Editing a minibinder against a 3-hydroxyacyl-ACP dehydratase

The target, 3-hydroxyacyl-ACP dehydratase from Chitinophagaceae: MLIENLYTLDSYTHEGNKIIAIITINAIHKIFAGHFPGQPVLPGVCQLQIVKEMLERGVGKPLLLSEAGVCKFLRMIDPEKTNLLTVTIDYNASAADIGCNAVISSGEVVYLKMNGNFKVLSLS

The starting binder, 68 residues long: SSAERREFRELFRILFVLIKAIRRAIEEARRRVAEGDDEEDEEELEEEKAKFKRLKKELVALMKLAAQ

In silico complex, binder last:
């Protein structure tokens, strides 16, 4: 869970290697006090953490982001104006590596496009 | 709490991976600008630099939150 209650999961669909999640951002979360006073903006690091958590849920295993490829933050997300987000993930798994393409959007507006590689954590 | 410390550790790890990726993109963009005089290459460099600046602000915000 990202620092308790940053978002709630409204809907989650996992079919094959495609995930579609709908989430609601908590606009009064403490992280927005510092990012930024008077103008809340969902940090890019939180967006990637959300992608990781949605992917972990579908894979059923803990993951670690090992490499970020293309990462485009196309528009700032002000949770007071847009708090309902769709997270779409297409992934492929090969051994302990999971390659992922993810999009965060609301309606036709795209906020994040990214690709990255995750490793399945070996619990030791 | 230990759960909060783990979550902050994960966020900082992600931020570090992002910073590394953007630094690489900046170095590649600088090389392309140095090889030619193309306005599109210069715009791309400035966009990557702006991304790096934004991530530094996220780092500061995250550090302040973790210290509370």
């Amino acid at each position: 869970m990202l620092i308790e209650n940053l978002y709630t999961l409204d809907s989650y669909t996992h079919e094959g290697n495609k995930i579609i999640a709908i989430i609601t951002i908590n606009a009064i979360h403490k992280i927005f006090a510092g990012h930024f006073p008077g103008q809340p903006v969902l940090p890019g690091v939180c967006q990637l953490q959300i992608v990781k958590e949605m992917l972990e849920r579908g894979v059923g295993k803990p993951l670690l982001l090992s490499e970020a490829g293309v990462c485009k933050f196309l528009r700032m997300i002000d949770p007071e104006k847009t708090n309902l987000l769709t997270v779409t993930i297409d992934y492929n798994a090969s051994a302990a590596d999971i390659g992922c393409n993810a999009v965060i959007s609301s309606g036709e507006v795209v906020y994040l496009k990214m690709n990255g590689n995750f490793k399945v954590l070996s619990l030791s | 709490s230990s759960a909060e410390r783990r979550e902050f550790r994960e966020l900082f790890r992600i931020l570090f991976v992002l910073i590394k990726a953007i630094r690489r993109a900046i170095e590649e963009a600088r090389r392309r600008v140095a090889e030619g005089d193309d306005e599109e290459d210069e715009e791309e460099l400035e966009e990557e630099k702006a991304k790096f600046k934004r991530l530094k602000k996220e780092l500061v915000a995250l550090m302040k939150l973790a210290a509370q």

The site centers on a target helix bearing Val45, Leu48 and Gln49, flanked by strands, the N-terminus and the stretch from His29 to His35. The binder meets it with two helices. All structures and binding effects here are computed predictions, with no experiments behind them. Each variant is compared with the baseline, the best design up to that point, and edits always refer to the binder.

What do E10P, A25Q and A61M do together? Result: Predicted binding is stronger, and this variant becomes the baseline. Ala61 touches only target His35, while the longer methionine also reaches target Ile31, Gly34 and Pro43. Gln25 adds a hydrogen bond to the target's Gly69 backbone. These gains may outweigh losing the bonds from Glu10 to target Gln49 and Lys52, though no edit is tested alone.

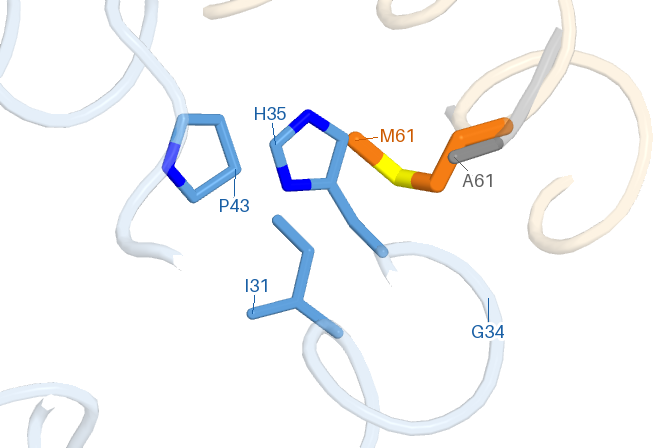
A61M beside target Ile31, Gly34, His35 and Pro43, with the old side chain gray, the new one orange and target residues blue. These views use one predicted model apiece and draw its polar contacts as dashes; a bond that most other predictions lack is treated as absent in the text.

What happens with L15A, V17P and M61L? Result: Predicted affinity is essentially unchanged, so the baseline stays. Ala15 only grazes target Val45, and Pro17 loses target Glu67. Leu61 gives up target Pro43 but still covers Ile31, Gly34 and His35, suggesting that another sizable nonpolar side chain can serve here.

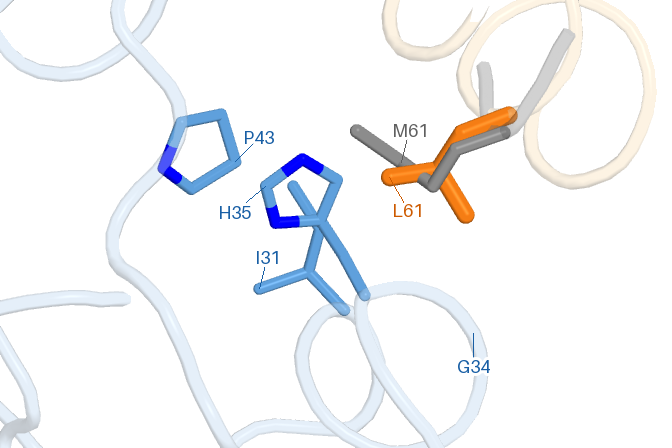
M61L beside target Ile31, Gly34, His35 and Pro43.

How does the binder fare with L11K, L18V and E58K? Result: The predicted effect is strongly negative, and the binder cannot be reliably placed. In the baseline, Leu11 and Leu18 lie against largely nonpolar target surface, and Glu58 hydrogen-bonds to the backbone of target Gly44 and Val45. Backbone NH groups at a helix's start welcome a carboxylate, so lysine plausibly suits that spot poorly.

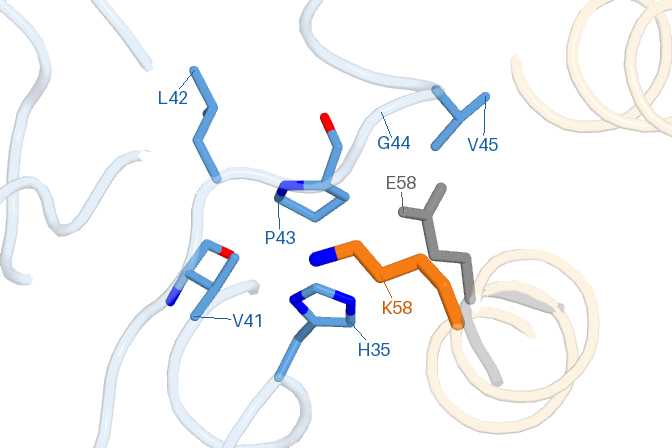
E58K, overlaid on the baseline pose, near target His35, Pro43, Gly44 and Val45.

What about K49E, R54M and K57G, all in the second helix? Result: Predicted affinity increases, making this the new baseline. Met54 rests against target Phe73 as arginine did, Gly57 gives up contact with target Phe36, and position 49 stays off the target. The contacts do not explain the gain, although methionine may be a better partner for an aromatic ring.

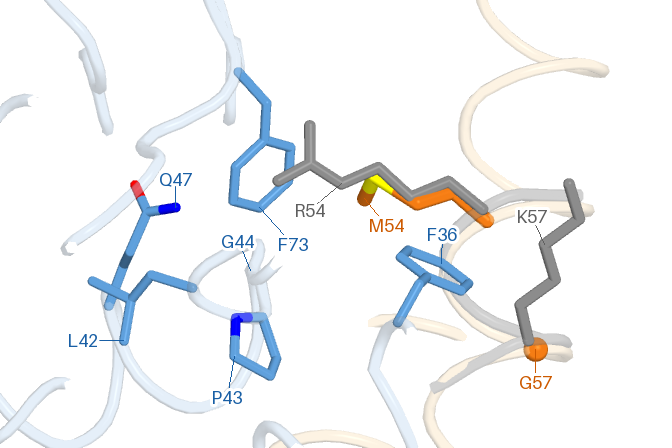
R54M and K57G near target Phe36, Pro43 and Phe73.

How do E47A, K51Q and K64R affect binding? Result: Predicted binding is weaker, and the edits are dropped. Lys51 lies against target Phe73 and hydrogen-bonds to the Cys71 backbone; glutamine trades both for a bond to the Phe73 backbone. Positions 47 and 64 stay clear of the target, but the salt bridge from binder Glu4 to target Lys30 disappears.

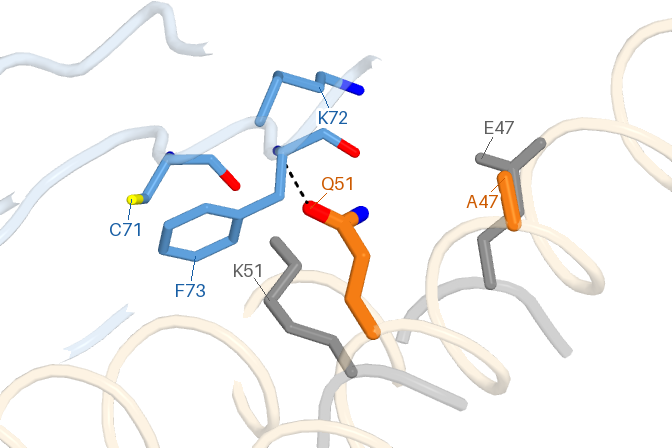
K51Q and E47A with target Cys71, Lys72 and Phe73.

What follows from P10K, L15G and E58F? Result: Predicted affinity decreases, so the baseline holds. Phe58 touches target Ile31, His35, Pro43 and Val45, but its ring cannot make the glutamate's backbone hydrogen bonds. Gly15 scarcely reaches target Val45, Lys10 finds no partner, and the binder moves. Extra nonpolar contact seems a poor substitute for those bonds.

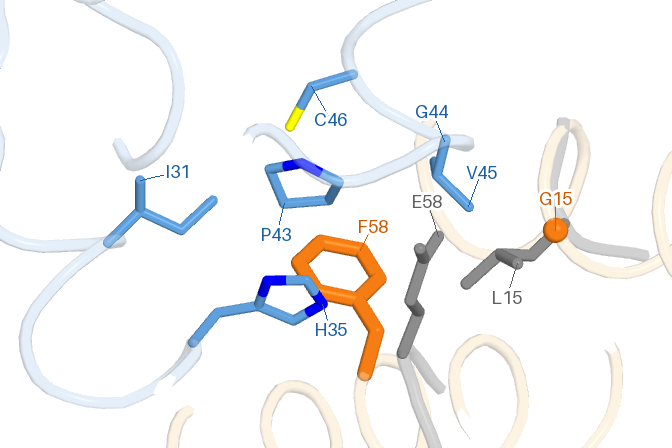
E58F and L15G near target Ile31, His35, Pro43, Gly44 and Val45.

Do F8L, D38S and F52L make a difference? Result: The predicted effect is about neutral, leaving the baseline in place. Leu8 loses the phenylalanine's contacts with target His29 and Lys30, and binder Glu7 loses its hydrogen bond to His29. Positions 38 and 52 remain off the interface. These edge contacts appear dispensable.

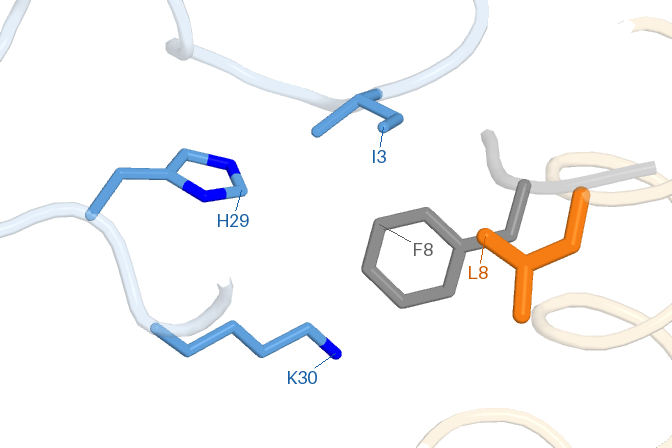
F8L near target Ile3, His29 and Lys30.

What if K51Q comes with G36S and L65M? Result: The predicted effect is negative, and none is kept. Gln51 again bonds to the target's Phe73 backbone instead of Cys71 and loses its packing against Phe73. Met65 adds contact with target Lys30, while loop residue Ser36 touches nothing on the target. Two setbacks sharing K51Q make it a suspect, without isolating it.

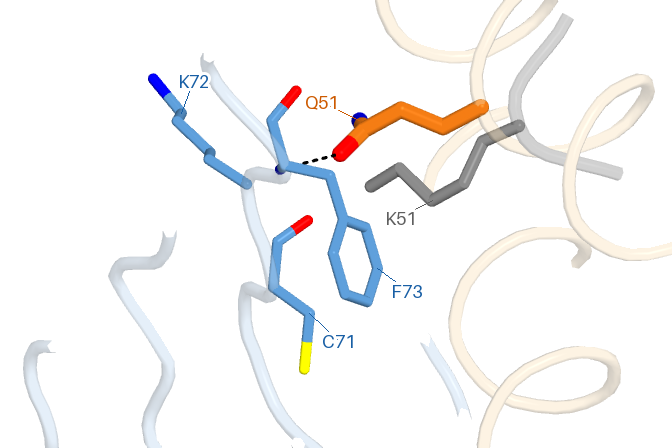
K51Q with target Cys71, Lys72 and Phe73.

Where do E4D, E7S and M61K lead? Result: Binding is predicted to be weaker, so the baseline remains. The shorter Asp4 loses the salt bridge to target Lys30. Ser7 exchanges contacts with target Asn5 and His29 for a hydrogen bond to the Leu2 backbone. Lys61 leaves target Ile31 and Pro43, perhaps because its charged tip suits them poorly.

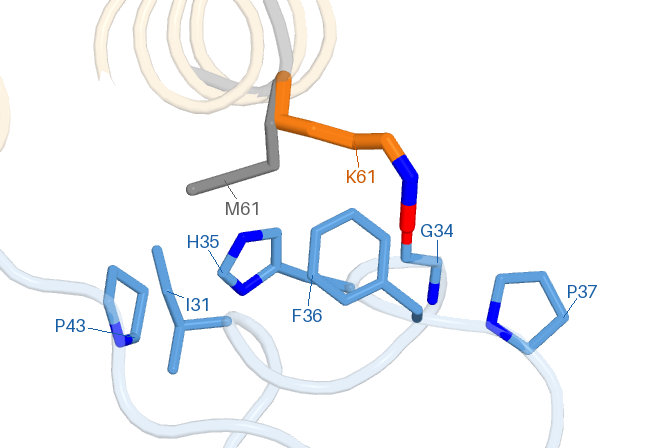
M61K near target Ile31, Gly34, His35 and Pro43.

What is the effect of E4R, L11E and E58D? Result: Predicted affinity decreases, and the variant is set aside. Arg4 cannot pair with the like-charged target Lys30. Glu11 abandons target Val45, Cys46 and Gln49 to bond with the Leu2 and Ile3 backbone, and the binder repositions. Asp58 keeps the bonds to target Gly44 and Val45, so the other edits are likelier causes.

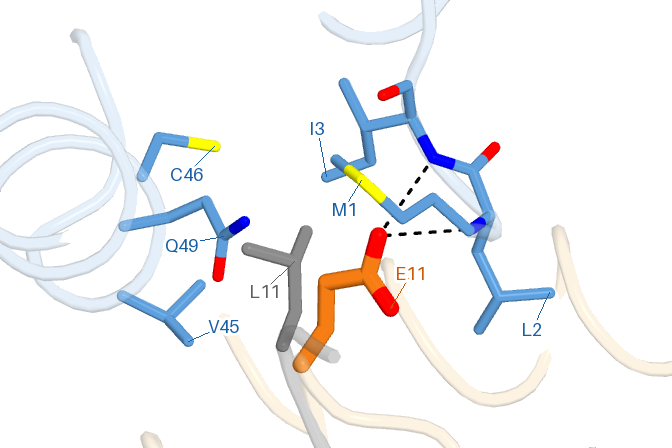
L11E among target Leu2, Ile3, Val45, Cys46 and Gln49.

How do R24Q, K51T and Q68N compare? Result: Predicted binding is much the same, and the baseline is retained. Positions 24 and 68 lose only glancing contacts. Thr51 gives up the hydrogen bond to target Cys71 but, unlike glutamine, stays against Phe73. That packing may therefore matter more than the bond.

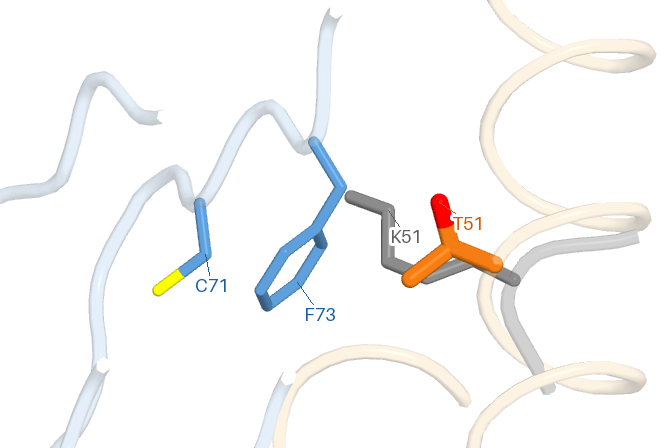
K51T with target Cys71 and Phe73.

What comes of L11I, I14V and M61R? Result: Predicted affinity decreases sharply, and the edits are discarded. Ile11 retains only target Val45, and the smaller Val14 no longer reaches target Gln49 or Leu65. Arg61 hydrogen-bonds to target His35 but leaves Ile31 and Pro43. Positions 11 and 14 remain nonpolar, so shape and reach may count too.

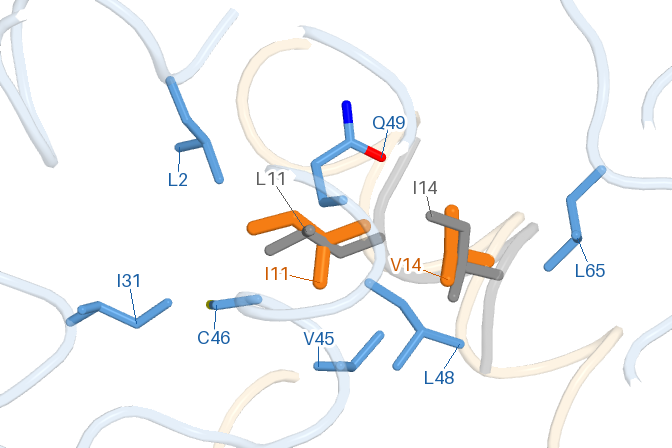
L11I and I14V among target Leu2, Val45, Cys46, Leu48, Gln49 and Leu65.

And R6Y, E7D and L11Q? Result: The predicted effect is negative, so the baseline stands. Tyr6 settles against target Met1 and Leu2, while Asp7 loses its hold on the target. Gln11 touches target Val45 and hydrogen-bonds to Gln49 but loses Leu2 and Cys46, and the binder sits differently. The new bond apparently does not replace the leucine's fit.

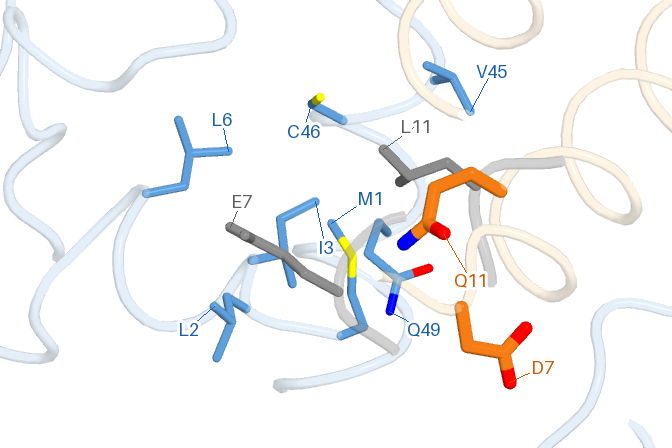
L11Q and E7D near target Leu2, Val45, Cys46 and Gln49.

What do E7S, L11G and V17K bring? Result: Predicted binding is far weaker, with no dependable placement, and the baseline stays. Glycine removes the side chain that spanned target Leu2, Val45, Cys46 and Gln49, and may loosen the helix. Lys17 puts a charge where valine met target Leu65 and Glu67. Any of the edits could contribute.

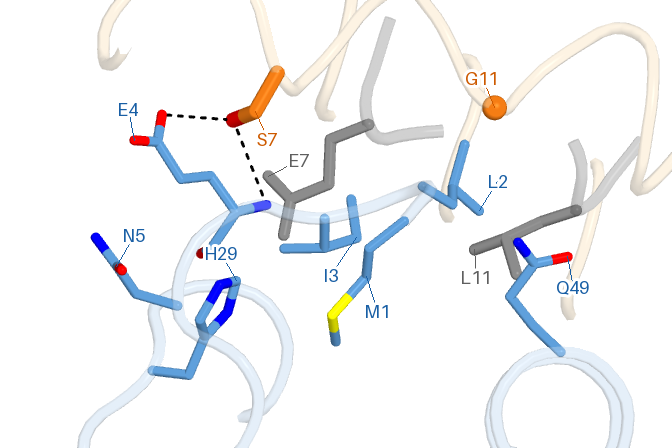
E7S and L11G near target Leu2, Asn5, His29 and Gln49.

How does the interface respond to L11W, I14G and V17Q? Result: A large decrease in predicted affinity rules this variant out. Bulky Trp11 meets target Ile3 and Gln49 but leaves Val45. Gly14 loses the isoleucine's contacts with target Val45, Leu48, Gln49 and Leu65, and Gln17 moves to target Leu64. The binder's altered position suggests that the central fit is disrupted.

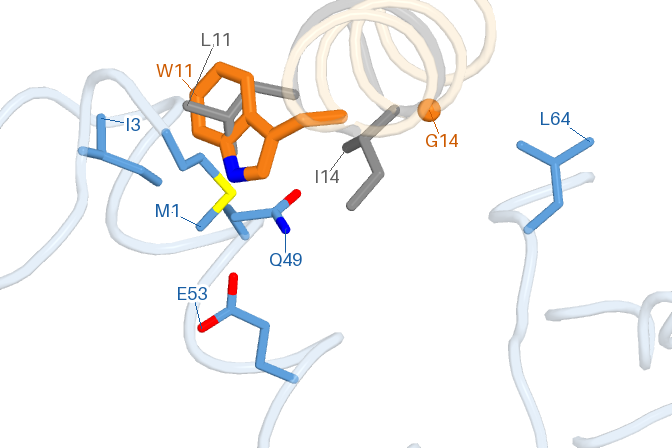
L11W and I14G near target Ile3, Gln49 and Leu64, with the old binder overlaid on the new pose.

What happens with E7T, L11V and L62I? Result: The predicted effect is strongly negative, and the edits are not kept. Val11 holds target Val45 and Gln49 but misses Leu2 and Cys46. Thr7 trades the glutamate's contacts for target Ile3, and Ile62 loses faint contact with target Ile31 and Val45. Like isoleucine, valine branches near the backbone and may lack leucine's reach.

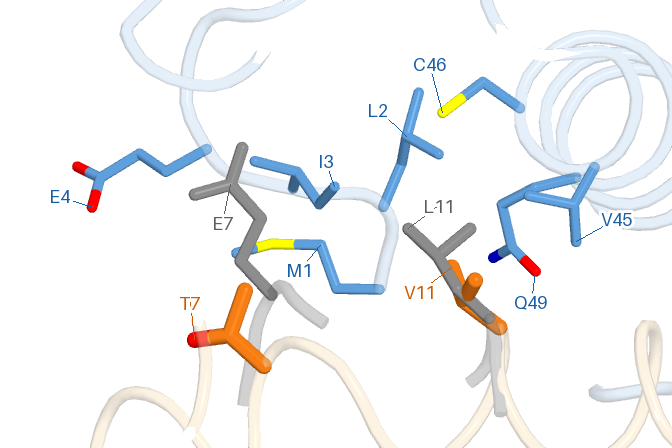
E7T and L11V near target Leu2, Ile3, Val45, Cys46 and Gln49.

The best design overall carries E10P, A25Q, K49E, R54M, K57G and A61M. It has a confidently modelled interface and stronger predicted binding than the start.

Its sequence: SSAERREFRPLFRILFVLIKAIRRQIEEARRRVAEGDDEEDEEELEEEEAKFKMLKGELVMLMKLAAQ

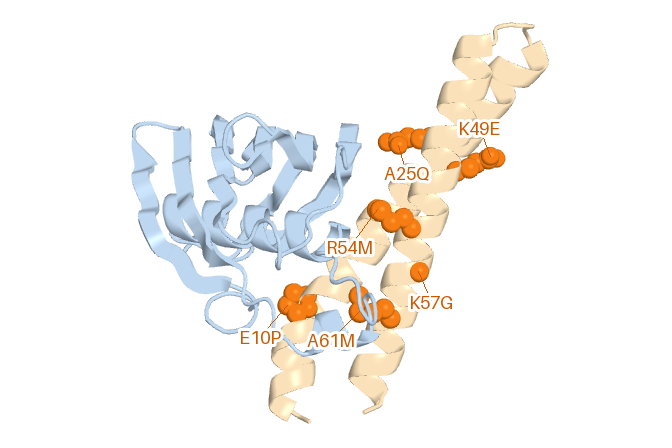
The final complex, with the target pale blue, the binder pale orange and side chains that differ from the start as orange spheres.

What does this target want from a binder? The predictions favor a closely fitted nonpolar center, with binder Leu11 and Ile14 over target Val45 and Gln49, and binder Leu18 against target Leu48. Every variant replacing Leu11 or Ile14 fares worse, though always alongside other edits.

On the second helix, they favor a carboxylate at 58 for the backbone of target Gly44 and Val45, and methionine or leucine at 61 for target Ile31 and His35. Lysine or threonine at 51 and methionine at 54 suit target Phe73. At the edges, the favored design pairs binder Glu4 with target Lys30 and binder Gln25 with the target's Gly69 backbone, while positions 8 and 24 appear tolerant.

The predictions argue against smaller, bulkier, beta-branched or polar replacements at 11, shrinking position 14, glutamine at 51, lysine or phenylalanine at 58, and a positive charge at 61.